# Mutating a nanobody against ribosomal protein uL29

The surface covered by the nanobody studied here is a helical face of large ribosomal subunit protein uL29 from a Candidatus Gottesmanbacteria bacterium. It is formed by two stretches of the chain, with aliphatic side chains lying among polar and charged ones. All structures and binding effects described here come from computation, and experiments might show something different.

Target sequence: MKRKDFQNLRQKEEGELNTLLSSLDKEVVKLNLNIKMRKEKNTSAIESKKKDIARILTILKERQLKNGKIS

Starting nanobody sequence: QVQLQESGGGLVQPGGSLRLSCAASGSISSILYMGWYRQPPGKQREWVATILSSGVTFYADSVKGRFAISRDNAKNTVYLQMNDLKPEDTAVYYCNAQQRDGGSWGQGTQVTVSS

Predicted starting complex, target first:
């Protein structure tokens, strides 16, 4: 994910972030299948997707904790 | 829409183990991911672990190597296996399930680690 895409993540609404997270999660499933079927050999693509997922989850967790009564 | 019921909390000695369960019911096909949070006495609620639909898991640094999150899709239940428990793990543990446009929380289950 490019640097400017990461900067834009914090501007996205919760629904958009969850949609993006679901899409990345499905891509991880697809990549695992492609490796199992020997169509994809580069496992670093999965790790890159997991890092992108982790960044989105960090934003969502921060918002959930703030909305949970801590200013 | 989604109902969450935690169980498995209790009093345990340091070094002990507990397994928390979170049974989901209702519109469970809409759940994107589930996880556990905790609120220690007098402190802010904090994130513990998350499991995605793909089975990918994430953990807070404070629990890595001691806690394991897992899911039984047949029972629509998420578990938190807590090993090597420490007094600082004492908290109310909350299950969370996240849908696209909102989340659901359980009522919490108390875990107390005390000698």
């Amino acid at each position: 994910m490019k640097r400017k895409d990461f900067q834009n993540l914090r501007q996205k609404e919760e629904g958009e972030l969850n949609t993006l997270l679901s899409s990345l999660d499905k891509e991880v499933v697809k990549l695992n299948l492609n490796i199992k079927m020997r169509k994809e050999k580069n496992t670093s693509a999965i790790e890159s997707k997991k890092k992108d997922i982790a960044r989105i989850l960090t934003i969502l967790k921060e918002r959930q904790l703030k909305n949970g009564k801590i200013s | 829409q989604v109902q969450l019921q935690e169980s498995g909390g209790g009093l345990v000695q340091p070094g002990g183990s507990l397994r928390l369960s979170c049974a989901a019911s209702g519109s469970i096909s809409s759940i994107l991911y589930m996880g556990w949070y905790r609120q220690p006495p007098g402190k802010q609620r904090e994130w513990v672990a998350t499991i995605l639909s793909s089975g990918v898991t994430f953990y807070a640094d404070s629990v890595k190597g001691r806690f394991a999150i897992s899911r039984d899709n047949a029972k629509n239940t998420v578990y938190l296996q807590m090993n090597d428990l420490k007094p600082e793990d004492t908290a109310v543990y909350y299950c969370n399930a996240q849908q696209r446009d909102g989340g659901s929380w359980g009522q919490g289950t108390q875990v107390t680690v005390s000698s």

Numbering runs sequentially along each chain and follows no antibody scheme. In the starting design, CDR1 and CDR3 meet the target's Asn18, while CDR2 reaches its Asp25, Lys50, Ile53 and Leu57. The framework lies against the target's Lys61, Gln64 and Leu65. All mutations are in the nanobody, and each mutant is made from, and compared with, the best design so far.

## R100P/G102S/G103S

R100P/G102S/G103S, in CDR3, is predicted to diminish binding. Pro100 keeps the backbone hydrogen bond that Arg100 makes to the target's Asn18, but gives up the contact with Gly15. Ser102 loses a faint contact with the target's Glu14, and Ser103 only grazes its Gln64. The nanobody's Tyr33 also loses its hydrogen bond to Asn18. Proline and serine restrict a backbone more than the residues they replace, so the loop may fit less readily. The starting design is kept.

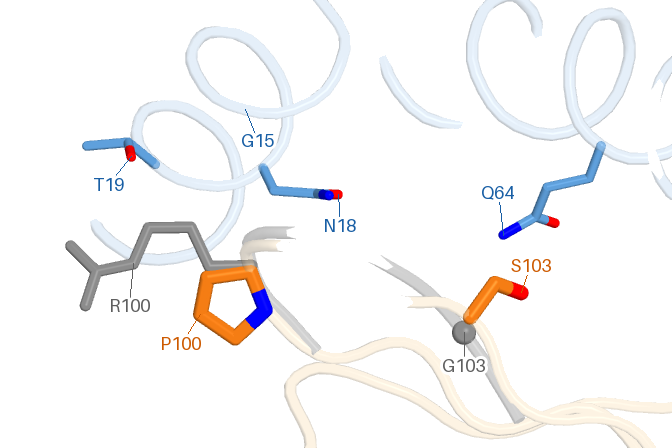
R100P and G103S near the target's Gly15, Asn18 and Gln64, with old side chains in gray, new ones in orange and target residues in blue. Dashes in these pictures mark polar contacts in a single prediction; some don't hold up in repeat predictions, and the text doesn't count them.

## L32Y/L52K/S54L

For L32Y/L52K/S54L, the predicted effect is strongly negative. Originally, Leu32 rests against the target's Asn18, Leu52 against Asp25 and Ile53, and Ser54 hydrogen-bonds to Asp25. The mutant cannot be placed reliably, so its contacts are unknown. Leucine at 54 lacks a hydroxyl to offer the aspartate, and lysine at 52 would bring a charge to a partly nonpolar site. Either could contribute.

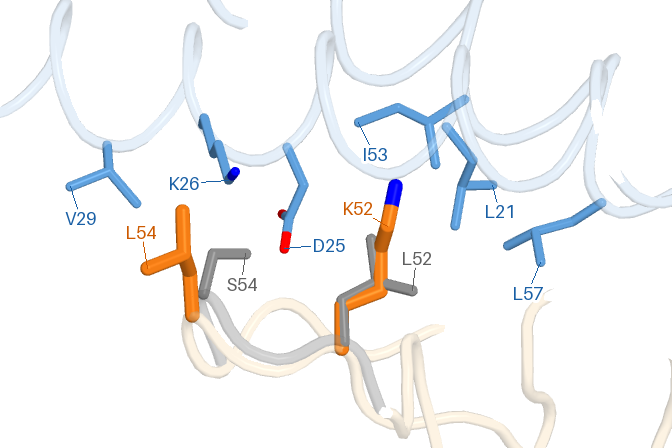
L52K and S54L, overlaid on the earlier pose, near the target's Leu21, Asp25 and Ile53.

## Y33W/T50Y/R100H

Y33W/T50Y/R100H is predicted to diminish binding sharply. The nanobody's Tyr33 and Thr50 both contact the target's Leu57, with Tyr33 also reaching Leu21 and Asn18, while Arg100 lies by Gly15. No dependable binding position emerges for the mutant. Enlarging two side chains that share Leu57 may overcrowd the interface, although the histidine's part cannot be separated.

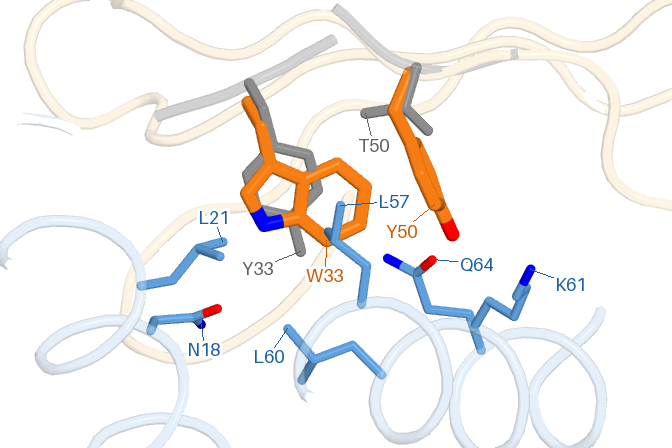
Y33W and T50Y near the target's Asn18, Leu21 and Leu57.

## S53R/V56A/F58Y

The CDR2 mutant S53R/V56A/F58Y has a large negative predicted effect. Beforehand, the backbone of Ser53 bonds to the target's Asp25, Val56 touches Lys50, and Phe58 covers Ile53, Ala54 and Leu57. The mutant's placement is uncertain. Alanine offers less nonpolar surface, tyrosine adds a hydroxyl near a hydrophobic patch, and arginine may be awkward in the turn.

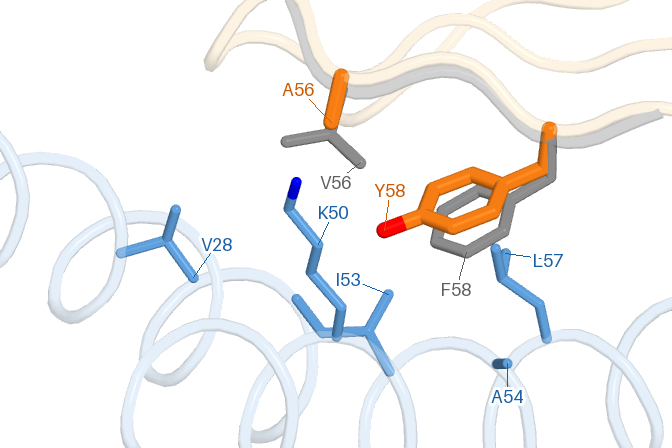
F58Y and V56A, overlaid on the earlier pose, near the target's Lys50, Ile53, Ala54 and Leu57.

## S54Y/D101N

Predicted binding falls steeply with S54Y/D101N, and the complex is too uncertain to show new contacts. Asp101 in CDR3 only brushes the target's Gly15, whereas Ser54 bonds to Asp25 through both backbone and side chain. Position 54 is thus the likelier cause: tyrosine has a hydroxyl too, but holds it much farther from the backbone.

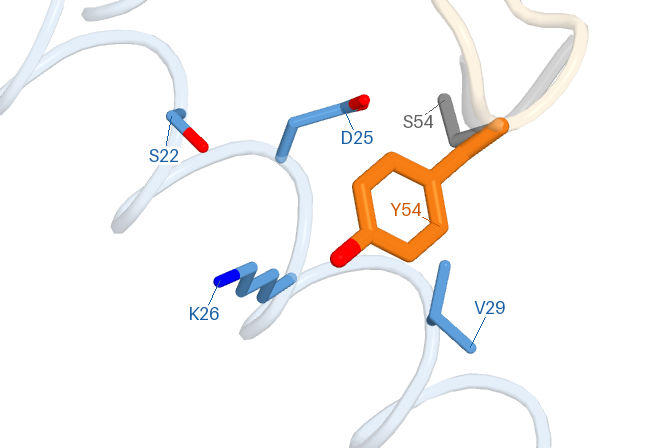
S54Y, overlaid on the earlier pose, near the target's Ser22, Asp25 and Val29.

## L52V/S53N

L52V/S53N is also predicted to diminish binding greatly. Both original residues meet the target's Asp25, and Leu52 extends to Ile53. With no trustworthy model of the mutant complex, one possibility is that the shorter valine fails to span this site. Asparagine could also alter the turn that presents its backbone to Asp25.

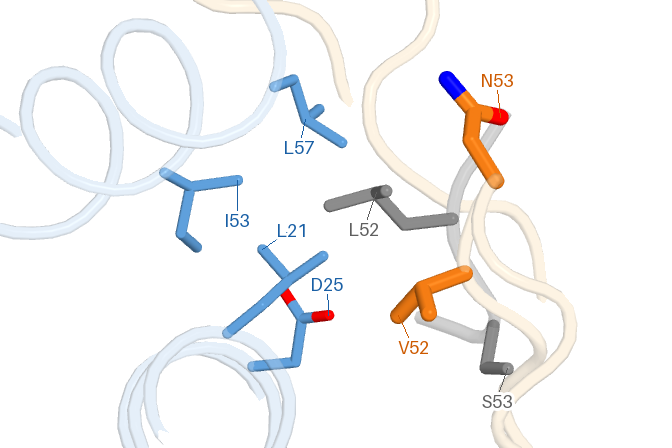
L52V and S53N near the target's Leu21, Asp25 and Ile53.

## L32Y/S54G

The predicted effect of L32Y/S54G is negative. Tyr32 retains Leu32's contact with the target's Asn18 and adds Ser22. Gly54 keeps the backbone hydrogen bond to Asp25 but has no side chain to supply the other. Elsewhere, the nanobody's Leu52, Val56 and Phe58 gain contacts with Leu21, Val28 and Lys50 respectively, while Tyr33 loses its bond to Asn18 and Arg100 leaves Gly15. The extra packing apparently does not repay these losses.

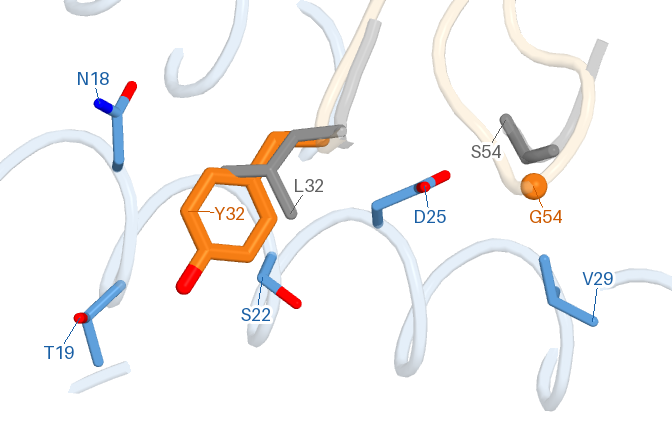
L32Y and S54G near the target's Asn18, Ser22 and Asp25.

## Y33W/L52H

With Y33W/L52H, the predicted effect is heavily negative, and no clear binding arrangement is found. Tyr33 and Leu52 together cover the target's Leu21, Ile53 and Leu57. Tryptophan may be too broad for its share of this patch, and histidine too polar to be buried there.

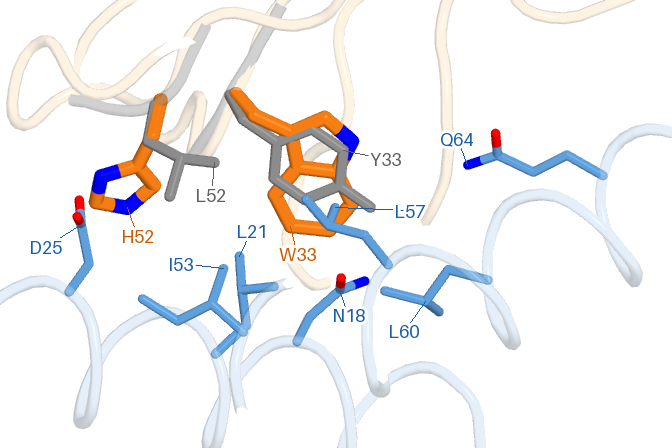
Y33W and L52H, overlaid on the earlier pose, near the target's Leu21, Asp25, Ile53 and Leu57.

## S53R/G103S

S53R/G103S is predicted to diminish binding severely, leaving the nanobody's position unresolved. Gly103 has no lasting contact with the target, and Ser53 binds the target's Asp25 through its backbone. An arginine near an aspartate might suggest a salt bridge, but proximity does not ensure suitable geometry. G103S also occurs in a mutant that keeps a defined pose, which casts more suspicion on the arginine.

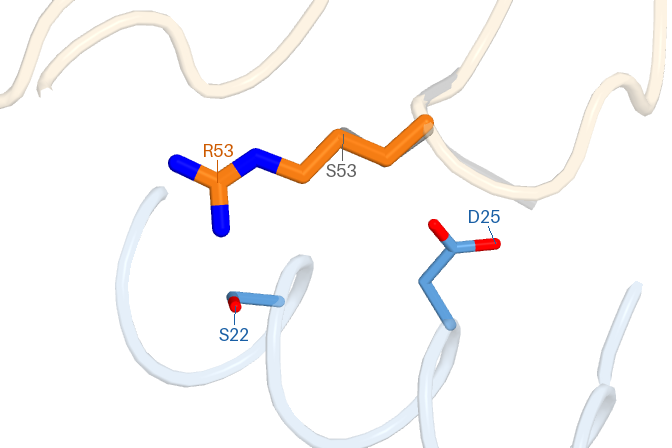
S53R, overlaid on the earlier pose, near the target's Ser22 and Asp25.

## L32R/L52I/D101N

A large loss of binding is predicted for L32R/L52I/D101N. It replaces the residues beside the target's Asn18 (Leu32), Asp25 and Ile53 (Leu52), and Gly15 (Asp101), and yields no reliable complex. Isoleucine branches nearer the backbone than leucine and may fit differently, but the two accompanying charge changes leave the cause open.

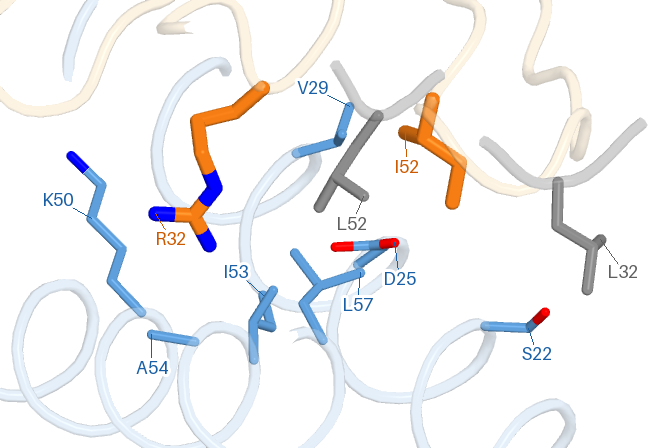
L52I and L32R near the target's Ser22, Asp25, Ile53 and Leu57.

## Y33N/L52G/S54P

Y33N/L52G/S54P has a strongly negative predicted effect, and its contacts cannot be assigned. Asparagine and glycine remove much of the nonpolar surface that meets the target's Leu21, Ile53 and Leu57. Proline has neither the backbone NH nor the hydroxyl that Ser54 offers Asp25. Packing and hydrogen bonding probably suffer together.

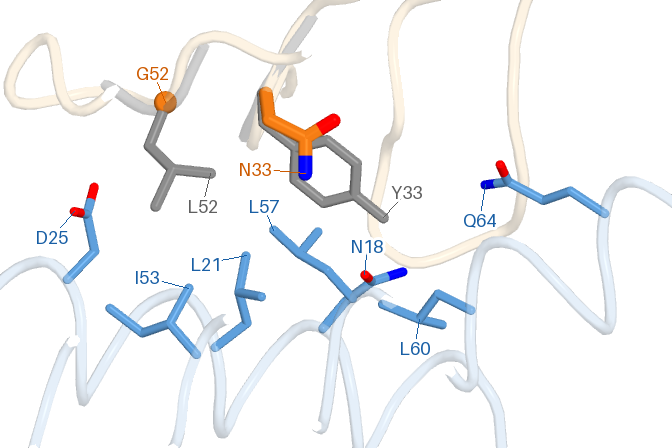
Y33N and L52G, overlaid on the earlier pose, near the target's Leu21, Asp25, Ile53 and Leu57.

## T50S/S53V/N96D

T50S/S53V/N96D is predicted to diminish binding. Ser50, lacking threonine's methyl group, loses contact with the target's Leu57. Val53 preserves the backbone bond to Asp25, and Asp96, like Asn96, only skims Gln64. The nanobody's Ser54 gains a contact with Val28, but Tyr33 no longer bonds to Asn18 and Arg100 moves off Gly15. Thinner coverage of Leu57 is one plausible cost. The starting design remains the best design so far.

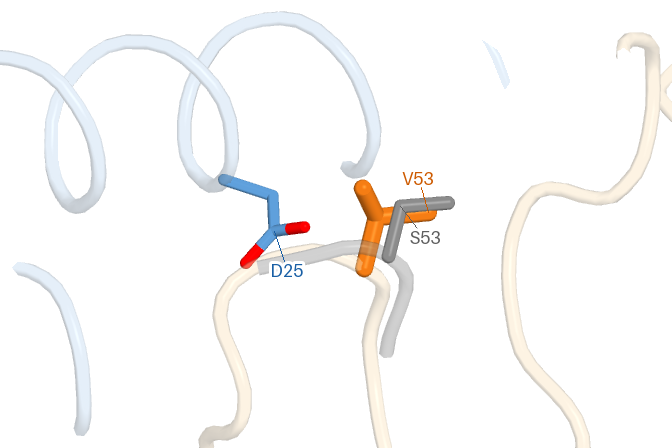
S53V beside the target's Asp25.

## L32A/Y33E/S53R

For L32A/Y33E/S53R, predicted binding drops sharply and no convincing complex forms. Alanine shortens the side chain next to the target's Asn18, and glutamate puts a charge where Tyr33 meets Leu21 and Leu57. Burying a carboxylate against leucines is usually costly, though S53R, beside the target's Asp25, could again be involved.

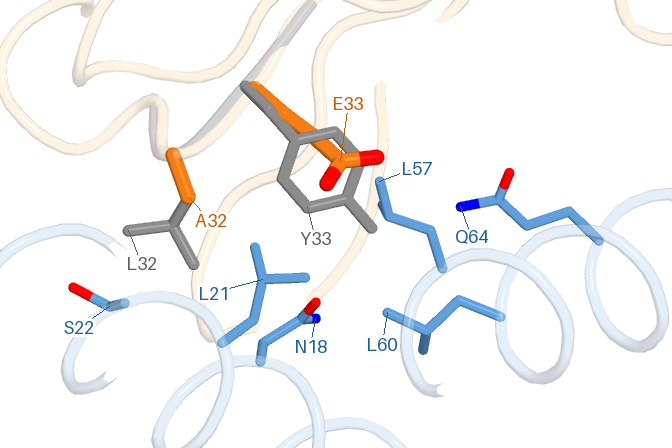
Y33E and L32A, overlaid on the earlier pose, near the target's Asn18, Leu21 and Leu57.

## L52F/V56I

L52F/V56I is predicted to boost binding. Phe52 keeps Leu52's contacts with the target's Asp25 and Ile53 and extends to Leu21 and Leu57. Ile56 holds Val56's contact with Lys50 and adds Val28. The nanobody's Ser54 now touches Val28 too and Phe58 reaches Lys50, while Thr50 loses Leu57.

Both mutations enlarge a side chain while keeping it nonpolar, which probably fills the space between the target's helices more completely. Neither is tested alone. The pair is carried forward in the new best design so far.

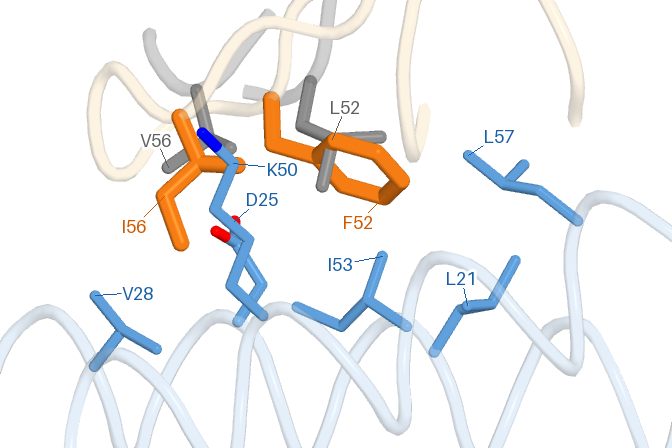
L52F and V56I near the target's Leu21, Asp25, Val28, Lys50, Ile53 and Leu57.

## Y33L/I56T/F58I

The predicted effect of Y33L/I56T/F58I is positive. Leu33 keeps Tyr33's contacts with the target's Leu21 and Leu57 but cannot hydrogen-bond to Asn18. Thr56 exchanges Ile56's contacts with Val28 and Lys50 for a hydrogen bond to Asp25. Ile58 touches Lys50 and Ile53, giving up Phe58's reach to Ala54 and Leu57.

The nanobody also shifts on the target. Its Tyr37 trades a hydrogen bond to Gln64 for contact with Lys61, and its Arg45 bonds to Lys61 through the backbone and lies against Leu65. Its Trp47 leaves Lys61, and Phe52 leaves Leu57. The smaller side chains may let the nanobody settle differently, with threonine adding a partner for Asp25. The gain belongs to the set, and all three mutations are carried forward.

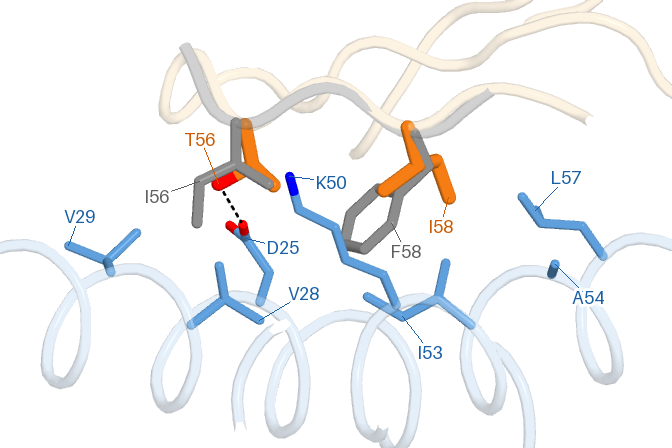
F58I and I56T, with the old nanobody overlaid on the new pose, near the target's Asp25, Lys50 and Ile53.

## S54K/G103Y

S54K/G103Y is predicted to diminish binding greatly. In the best design so far, Ser54 hydrogen-bonds to the target's Asp25, and Gly103 lightly touches Glu14 and Gln64. The mutant has no well-defined pose. Lysine complements aspartate in charge but may be too long to replace serine here, and tyrosine may crowd CDR3. Neither mutation is kept.

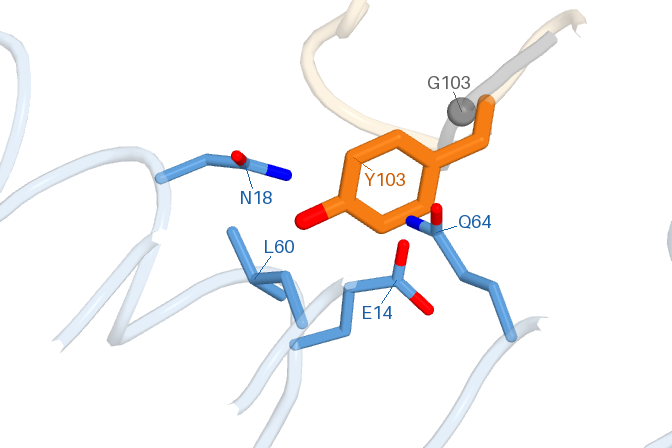
G103Y, overlaid on the earlier pose, near the target's Glu14, Asn18 and Gln64.

## The resulting design

The best design overall carries Y33L/L52F/V56T/F58I relative to the start. It is predicted to bind far better than the starting nanobody, with moderate confidence in the modelled interface.

Final nanobody sequence: QVQLQESGGGLVQPGGSLRLSCAASGSISSILLMGWYRQPPGKQREWVATIFSSGTTIYADSVKGRFAISRDNAKNTVYLQMNDLKPEDTAVYYCNAQQRDGGSWGQGTQVTVSS

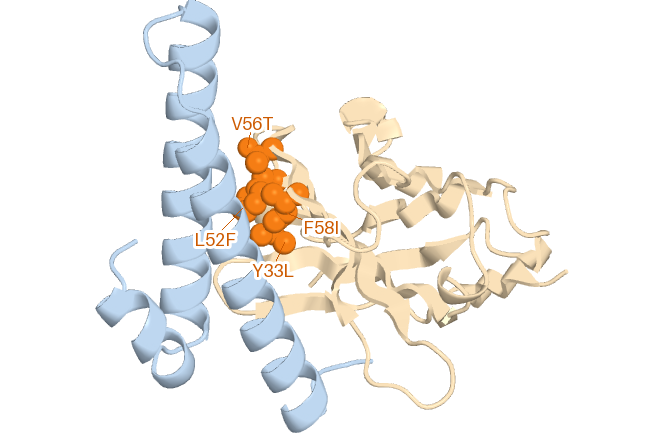
The whole final complex, with the target in pale blue, the nanobody in pale orange and side chains that differ from the start as orange spheres.

## What this target asks of a binder

The predictions favor nonpolar coverage of the target's Leu21, Ile53 and Leu57. The nanobody supplies this with leucine at 33, phenylalanine at 52 and isoleucine at 58, supported by Trp47 and Thr50. Shape seems to matter more than bulk, since the favored design has a larger residue at 52 but smaller ones at 33 and 58.

Around that patch, the predictions favor short hydroxyl side chains, Ser54 and Thr56, for the target's Asp25. The target's Asn18 is held by Leu32, Gln98 and the backbone of residues 99 and 100, and needs no bond from position 33. The framework completes the interface: the nanobody's Tyr37, Arg45 and Trp105 meet Lys61, Trp105 joins Gln98 in bonding to Gln64, and its Lys64 forms a salt bridge with the target's Glu47.

The predictions disfavor tryptophan, asparagine or glutamate at 33, and small, polar or beta-branched residues at 52. Every mutant that replaces Ser53 or Ser54 is predicted to bind less well, even when the replacement offers Asp25 a positive charge. Because mutations always come in groups, these preferences are inferred from combinations and are not established for any single residue.